# Mutations in a minibinder against UPF0235 protein Dde_2170

The target was UPF0235 protein Dde_2170 from *Oleidesulfovibrio alaskensis*.

Target sequence: MNDKEYLCPAAQGLWRLKVWAQPGAKHSGIAGLYDGRVRIRLSAPAVDNKANKELIRFVAQLCGVKQNRVRLESGVSSRKKVLLIERDTMPVLDVPETGHQEQPNIAEGDEFHGNARP

Starting binder sequence: DKAEKEIEELAKKAMKSKDSQEAFEYLLEVRFKRFKLLIGSSDKEFKLELLKDDYEFLKRFLKRYPDLDKEDKENIEENLKSLKKQIKELEAQ

A model of the two together, with the target as the first chain:
């Protein structure tokens, strides 16, 4: 089985994805691994739940599922996020295993306010 | 004979689990199934019922499993705060 630390089963047809979110990027994209989480750049500011909405949209696109099959489980106000993904089979994420030496950039401030609704 | 009955049965399994790890898996399933009902409804009173049931479920879960993993405990505590806010906002219309 190809279980990564950042992606594991939660229940039948339900998957947990651990993310380190980086808002304020030009384009949303996978930026490698950090602290056992998938680093994801988000083309949205860290205000008014915009970054959380973009994260849900981007992860749904990566996994090939509708947005209503992705839920932000934890980390509404944190860069450390966990998402639940409903999918019959394990999502396939093409995450570069080559480590980036650079630290995630958190210089956009320490607050991250994405008031996501269920 | 609805999704609500299925959710109730899963919630019972969560509270009857032999350890907190097994219980947490049921918790995630319960919460996701409630989430699906919530986003599929436009009925304010039904949405309030779902949110309040979820809130009470999480409170009972924390009390039932005091040895829960730190990360999972923090997850639940964050969700309790979010649910309370959502309930207040929906009640205010």
């Amino acid at each position: 089985m190809n279980d990564k630390e950042y992606l594991c089963p939660a229940a039948q047809g339900l998957w947990r994805l651990k993310v380190w979110a980086q808002p304020g990027a030009k384009h949303s994209g996978i930026a490698g691994l950090y602290d056992g989480r998938v680093r994801i750049r988000l083309s949205a500011p860290a205000v008014d739940n915009k970054a959380n909405k973009e994260l849900i949209r981007f992860v749904a696109q990566l996994c090939g599922v509708k947005q209503n099959r992705v839920r932000l489980e934890s980390g509404v106000s944190s860069r450390k996020k966990v998402l639940l993904i409903e999918r019959d089979t394990m999502p396939v994420l093409d995450v570069p295993e080559t480590g980036h030496q650079e630290q995630p950039n958190i210089a956009e401030g320490d607050e991250f306010h994405g008031n996501a609704r269920p | 004979d609805k999704a609500e009955k299925e959710i109730e049965e899963l919630a019972k399994k969560a509270m009857k689990s032999k350890d907190s790890q097994e219980a947490f898996e049921y918790l995630l399933e319960v919460r996701f199934k409630r989430f699906k009902l919530l986003i599929g409804s436009s009925d304010k009173e039904f949405k309030l019922e779902l949110l309040k049931d979820d809130y009470e479920f999480l409170k009972r879960f924390l009390k039932r499993y005091p040895d829960l993993d730190k990360e999972d405990k923090e997850n639940i505590e964050e969700n309790l705060k979010s649910l309370k806010k959502q309930i207040k906002e929906l009640e205010a219309q």

All structures and binding outcomes here are computational predictions, not assay results.

## F32Y and N75H

When F32Y and N75H were introduced, the predicted complex was weaker. The binder's Phe32, on helix 2, had packed against target Leu14, Arg69, Arg71, Leu84 and Glu86, and Asn75, on helix 4, against target Ser74. Both replacements were larger, but no reliable pose emerged to show whether crowding mattered.

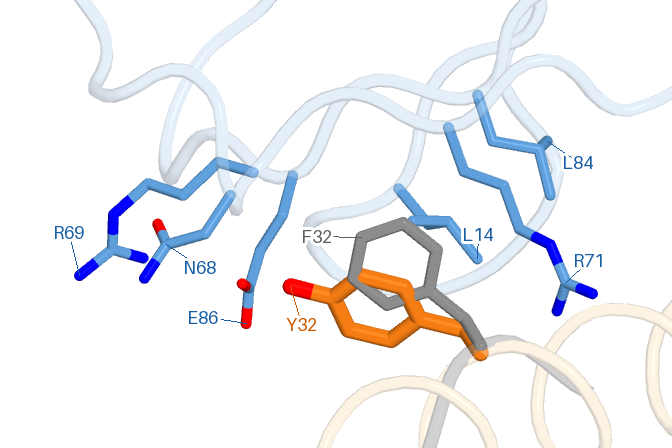
F32Y laid onto the earlier pose near target Leu14, Arg71, Leu84 and Glu86, with the old side chain gray, the new one orange and target residues blue. The close-ups each come from a single predicted structure, whose polar contacts are dashed; the text counts only contacts that most of the models share.

## F32L and E78R

The predicted effect of F32L and E78R on binding was a reduction. Leucine removed the broad ring at position 32. Arginine reversed the charge of binder Glu78, on helix 4, which had hydrogen-bonded to the backbone of target Gly75 and Val76. Either could explain why this variant could not be docked convincingly.

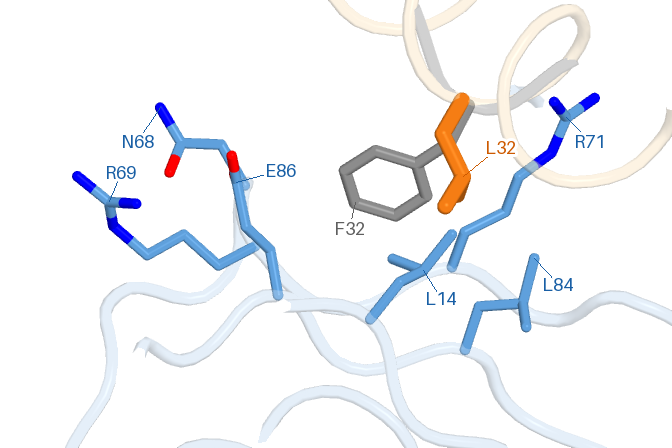
F32L overlaid on the earlier pose, with target Leu14, Arg71 and Leu84.

## F24M and K85F

The computed change in binding for F24M and K85F was a decrease. Binder Phe24, on helix 2, had only grazed target Arg16, and Lys85, on helix 4, had no lasting target contact. The variant's placement was uncertain, and those sparse contacts did not explain the loss.

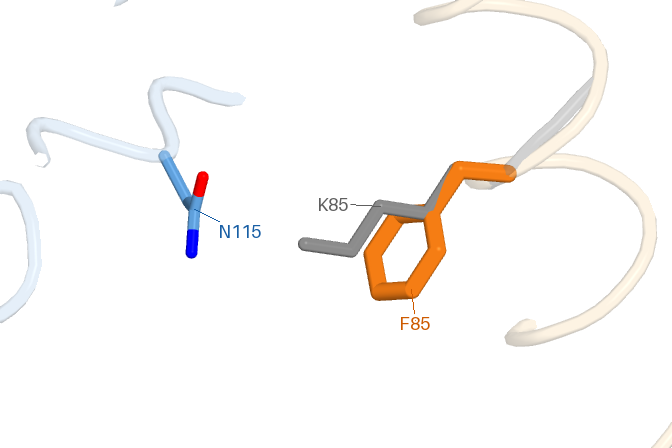
K85F overlaid on the earlier pose, with target Asn115.

## R31Q and L51Q

Predicted binding after R31Q and L51Q was weaker, with no dependable pose. Binder Arg31, on helix 2, had formed a salt bridge with target Glu73 that neutral glutamine could not reproduce. Leu51, on helix 3, had no steady target contact, though a polar replacement might have unsettled the binder's fold.

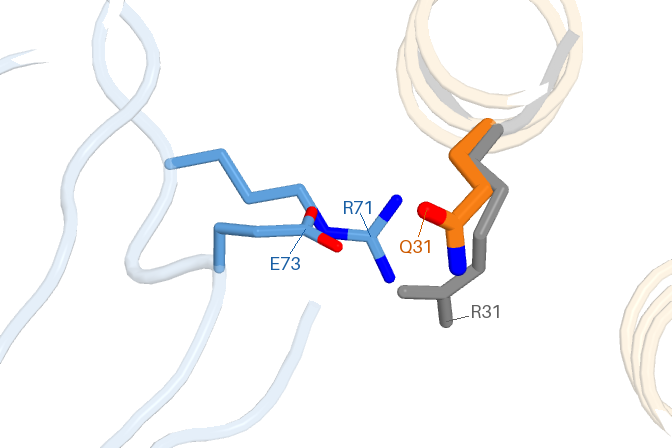
R31Q overlaid on the earlier pose, with target Arg71 and Glu73.

## E78D and K85I

Relative to the parent sequence, the best design so far, E78D and K85I gave a roughly equivalent predicted binder. The shorter Asp78 kept the hydrogen bond to target Gly75, while losing the one to Val76 and the packing on Ser74 and Gly75. Ile85 still made no steady contact. Keeping an acid against this loop may have been enough. The starting sequence remained the parent.

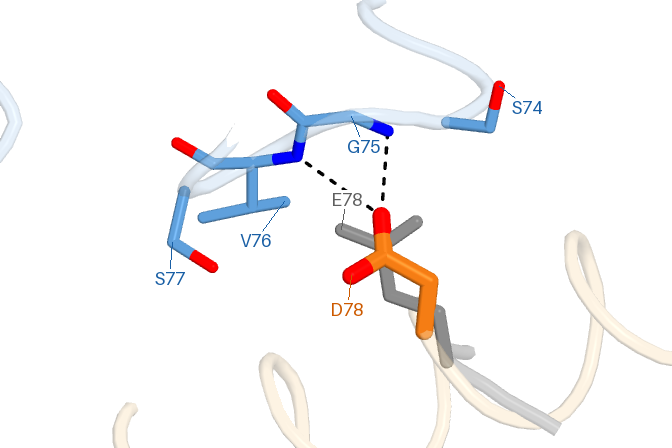
E78D beside target Ser74, Gly75 and Val76.

## F24Y and E29L

When F24Y and E29L were introduced on helix 2, the modelled complex was much tighter. Tyrosine's hydroxyl let position 24 hydrogen-bond to target Glu73. Binder Glu29 had packed on target Ala11, whereas Leu29 also reached Leu14, putting a nonpolar side chain on a nonpolar patch.

Either gain may have outweighed the lost contacts: binder Leu28's packing on target Arg16, and the salt bridges from binder Arg31 to target Glu73 and binder Glu71 to target Arg37. This variant became the parent sequence.

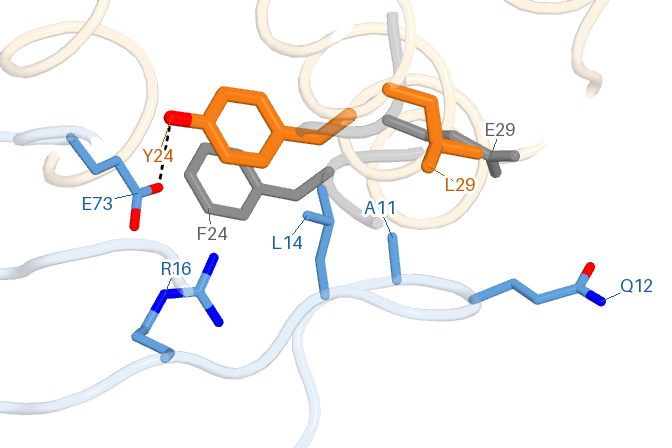
F24Y and E29L with target Ala11, Leu14, Arg16 and Glu73.

## R31D and K36S

The effect of R31D and K36S on predicted binding, judged against the new parent sequence, was a reduction. Binder Asp31 replaced a like-charge approach to target Arg71 with salt bridges to Arg71 and Arg117, but lost the backbone hydrogen bond to Arg71. Binder Ser36, on helix 2, gave up lysine's salt bridge to target Glu86 and merely brushed Asn68. The new charge pairs apparently did not repay these losses.

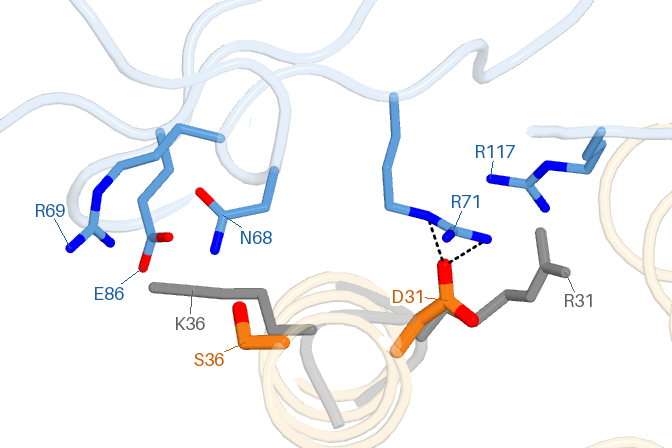
R31D and K36S with target Asn68, Arg71, Glu86 and Arg117.

## E25D and R31F

The computed change in binding for E25D and R31F was a large decrease. Binder Asp25, on helix 2, skimmed target Ala10 and Ala11 as glutamate had. Phe31 kept the backbone hydrogen bond to target Arg71 and added packing on it, while binder Lys36 stopped packing on target Glu86. These modest shifts did not account for so large a drop.

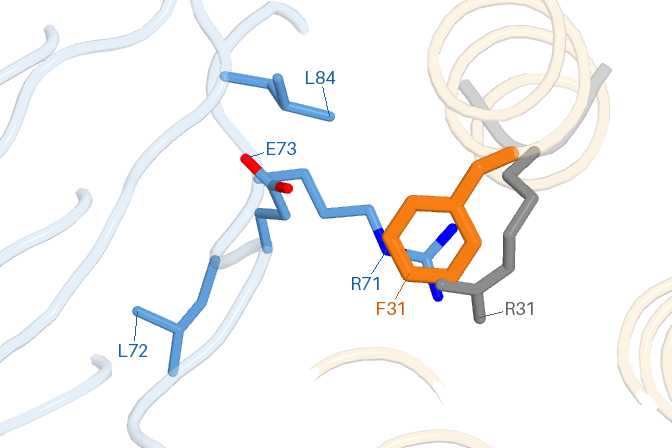
R31F with target Arg71, Leu72, Glu73 and Leu84.

## E25Q and L38I

Binding after E25Q and L38I was predicted to be stronger. Binder Gln25 packed on target Ala11, which glutamate had hardly touched, and binder Leu28 gained packing on Ala10. A neutral amide plausibly suited these alanines better than an acid. Position 38, also on helix 2, had no steady contact before or after, though an indirect contribution remained possible. Both mutations were carried forward.

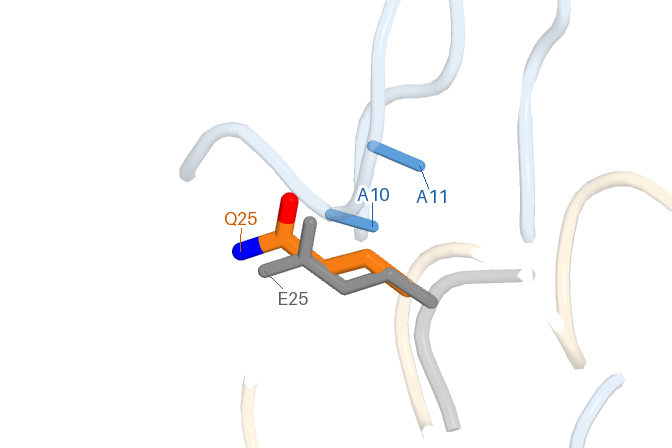
E25Q beside target Ala10 and Ala11.

## K36P and E78V

Relative to the parent sequence, K36P and E78V made a far poorer predicted binder, with no trustworthy pose. Proline removed Lys36's salt bridge to target Glu86 and risked kinking helix 2. Valine's side chain could not supply Glu78's hydrogen bonds to the target backbone.

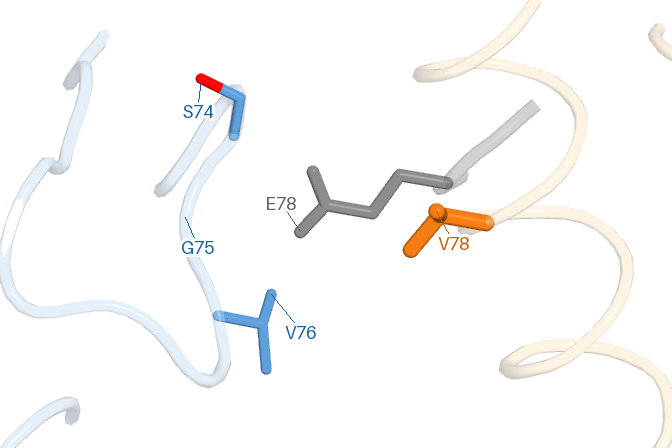
E78V with target Ser74, Gly75 and Val76.

## L28S and E78F

When L28S and E78F were introduced, the predicted complex was much weaker and its geometry uncertain. Binder Leu28, on helix 2, had packed against target Ala10, Glu73 and Leu84, a space that small, polar serine would probably fill poorly. Phenylalanine again removed the hydrogen-bonding group at position 78.

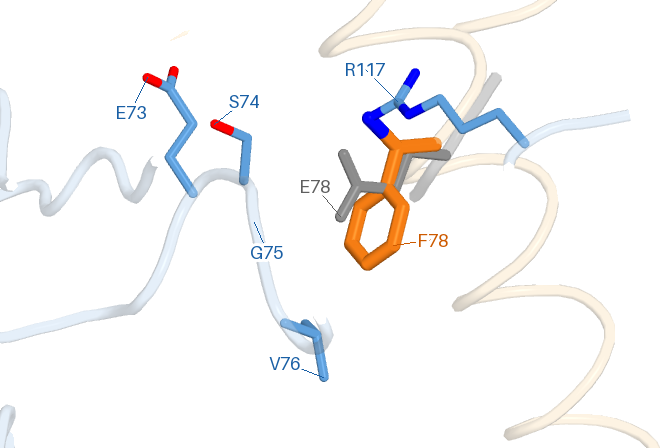
E78F with target Ser74, Gly75, Val76 and Arg117.

## L29M and F35Q

The predicted effect of L29M and F35Q on binding was a large reduction. Binder Met29 kept target Ala11 but lost Leu14. Phe35, on helix 2, had packed on target Arg71, which Gln35 scarcely touched. Binder Leu28 also lost its packing on target Ala10, and Arg31 its backbone hydrogen bond. This loosening along helix 2 probably outweighed the packing that binder Asn75 regained on target Ser74.

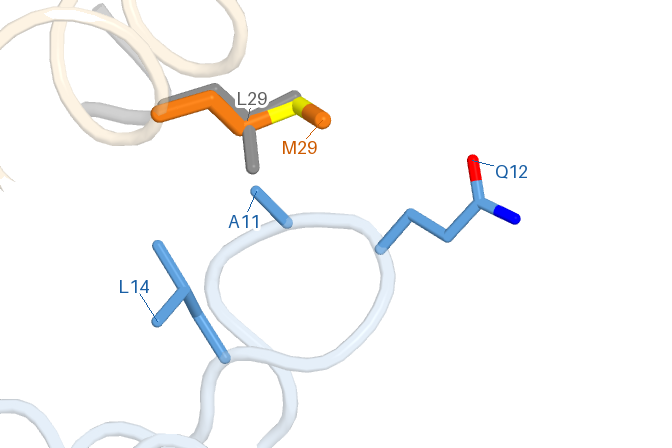
L29M with target Ala11, Gln12 and Leu14.

## E22K and N75V

The computed change in binding for E22K and N75V was an increase. Binder Asn75 had been only brushing target Glu73 and Ser74, whereas compact, nonpolar Val75 packed on Ser74. That offered the most direct explanation. Position 22, on helix 2, had no steady contact in either form, but its charge reversal could also have contributed. This variant became the parent sequence.

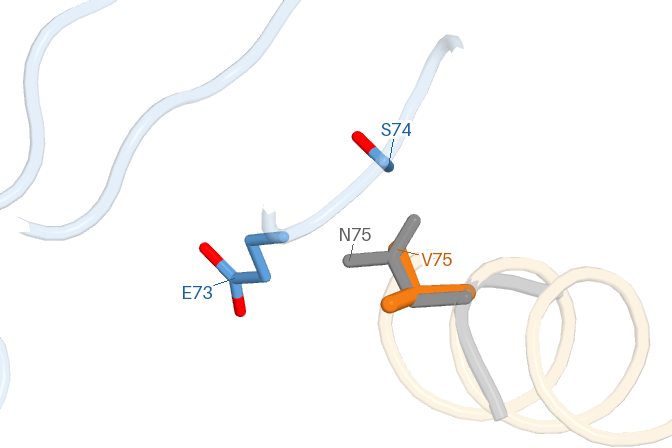
N75V beside target Glu73 and Ser74.

## Q21T and S82N

Predicted binding after Q21T and S82N was about the same. Binder position 21, on helix 2, remained without steady contact, and Asn82, on helix 4, gained only a glancing touch on target Val76. These peripheral polar swaps seemed to matter little and were not retained.

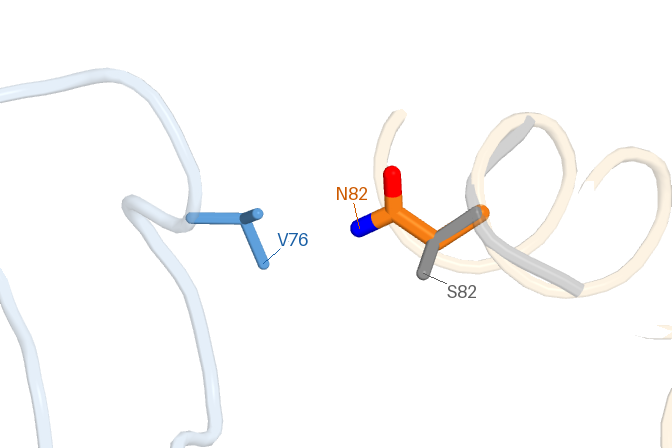
S82N near target Val76.

## Q21T and I39D

Relative to the parent sequence, Q21T and I39D gave a comparable predicted binder. Thr21 again made no steady contact. On helix 2, Asp39 traded isoleucine's packing on target Asn68 for salt bridges to Arg71 and Arg117, while binder Arg31 lost its backbone hydrogen bond. Gains and losses may have cancelled, and the parent sequence was kept.

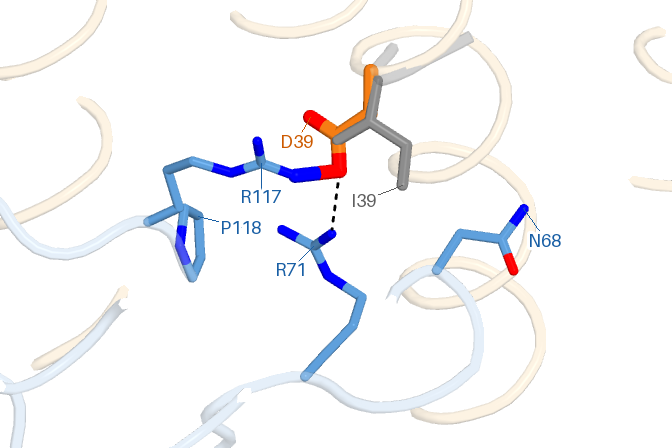
I39D with target Asn68, Arg71, Arg117 and Pro118.

## F32W and Q86W

When F32W and Q86W were introduced, the modelled complex was far weaker, and no convincing pose was found. Binder Phe32 had nestled among target Leu14, Arg69, Val70, Arg71, Leu84 and Glu86, while binder Gln86, on helix 4, had packed on target Pro118. Tryptophan may have been too bulky at either site.

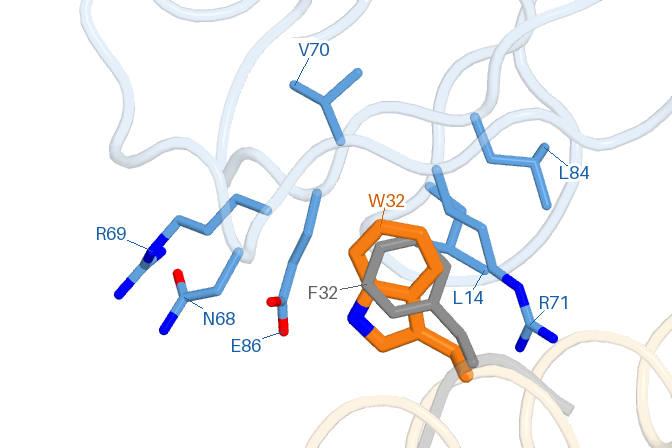
F32W with target Leu14, Val70, Arg71, Leu84 and Glu86.

## Y24F and F32Y

The effect of Y24F and F32Y on computed binding was a large reduction. Binder Phe24 lost the hydrogen bond to target Glu73, which paired with binder Arg31 again. Tyr32 gained a hydrogen bond to target Glu86 but lost packing on Arg69 and Val70. Binder Gln25 shifted from target Ala11 toward Pro9 and Ala10, Ile39 left target Asn68, and Arg31 lost its backbone hydrogen bond. A hydroxyl thus appeared better placed at position 24 than at 32, although the two changes were not separated.

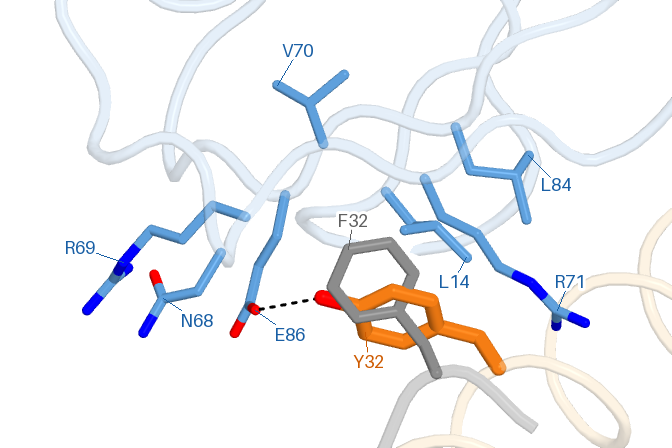
F32Y with target Arg69, Val70, Arg71 and Glu86.

## L28I and E78I

The predicted change in binding for L28I and E78I was a large decrease, with no credible pose. Isoleucine's branching near the backbone may have spoiled Leu28's fit on target Ala10 and Leu84. At position 78, it removed the acid that had bonded to target Gly75 and Val76.

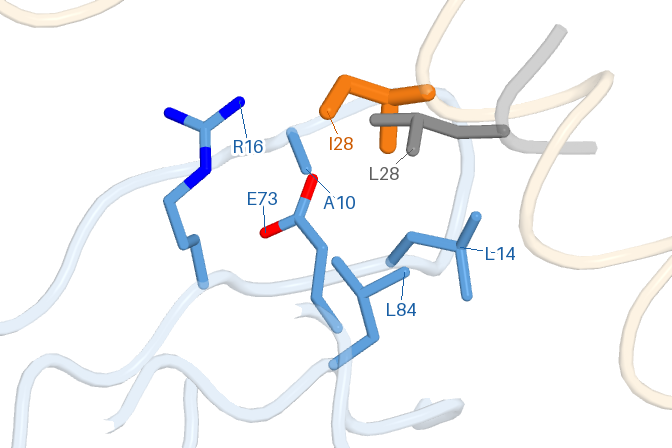
L28I with target Ala10, Leu14, Glu73 and Leu84.

## The resulting design

The best design carried E22K, F24Y, E25Q, E29L, L38I and N75V. It had a confidently modelled interface and was predicted to bind far better than the starting sequence.

Final binder sequence: DKAEKEIEELAKKAMKSKDSQKAYQYLLLVRFKRFKLIIGSSDKEFKLELLKDDYEFLKRFLKRYPDLDKEDKEVIEENLKSLKKQIKELEAQ

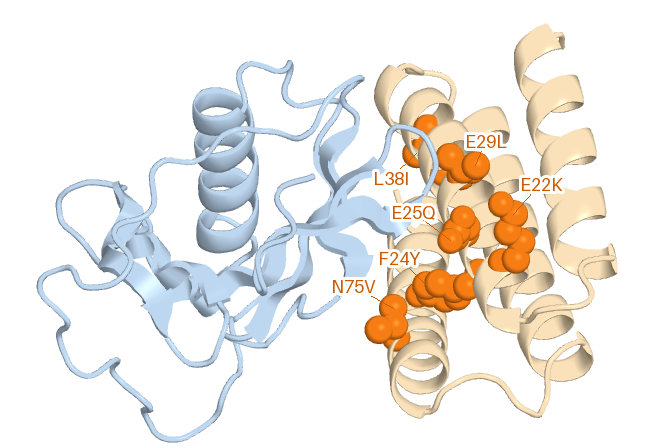
The final complex, with the target pale blue, the binder pale orange and side chains that differ from the start as orange spheres.

## What this target wants from a binder

The predictions favored nonpolar side chains on helix 2 against the target's strands: Leu28 and Leu29 over target Ala10, Ala11, Leu14 and Leu84, Phe32 in the middle, and Phe35 on target Arg71. Around them, they favored Tyr24 bonding to target Glu73, neutral Gln25 on Ala11 and Lys36 pairing with Glu86. Arg31 was best retained despite lying near target Arg71.

On helix 4, they favored valine at 75 against target Ser74 and an acid at 78 against the Gly75–Val76 backbone. Binder Asn79 also bonded to the backbone of target Glu73, but was never varied.

The predictions disfavored variants that replaced Leu28 or Phe32, even conservatively, removed the acid at 78, or put serine or proline at 36. Added salt bridges to the target's arginines brought no net gain. Because mutations always came in pairs, each single-position preference remained an inference.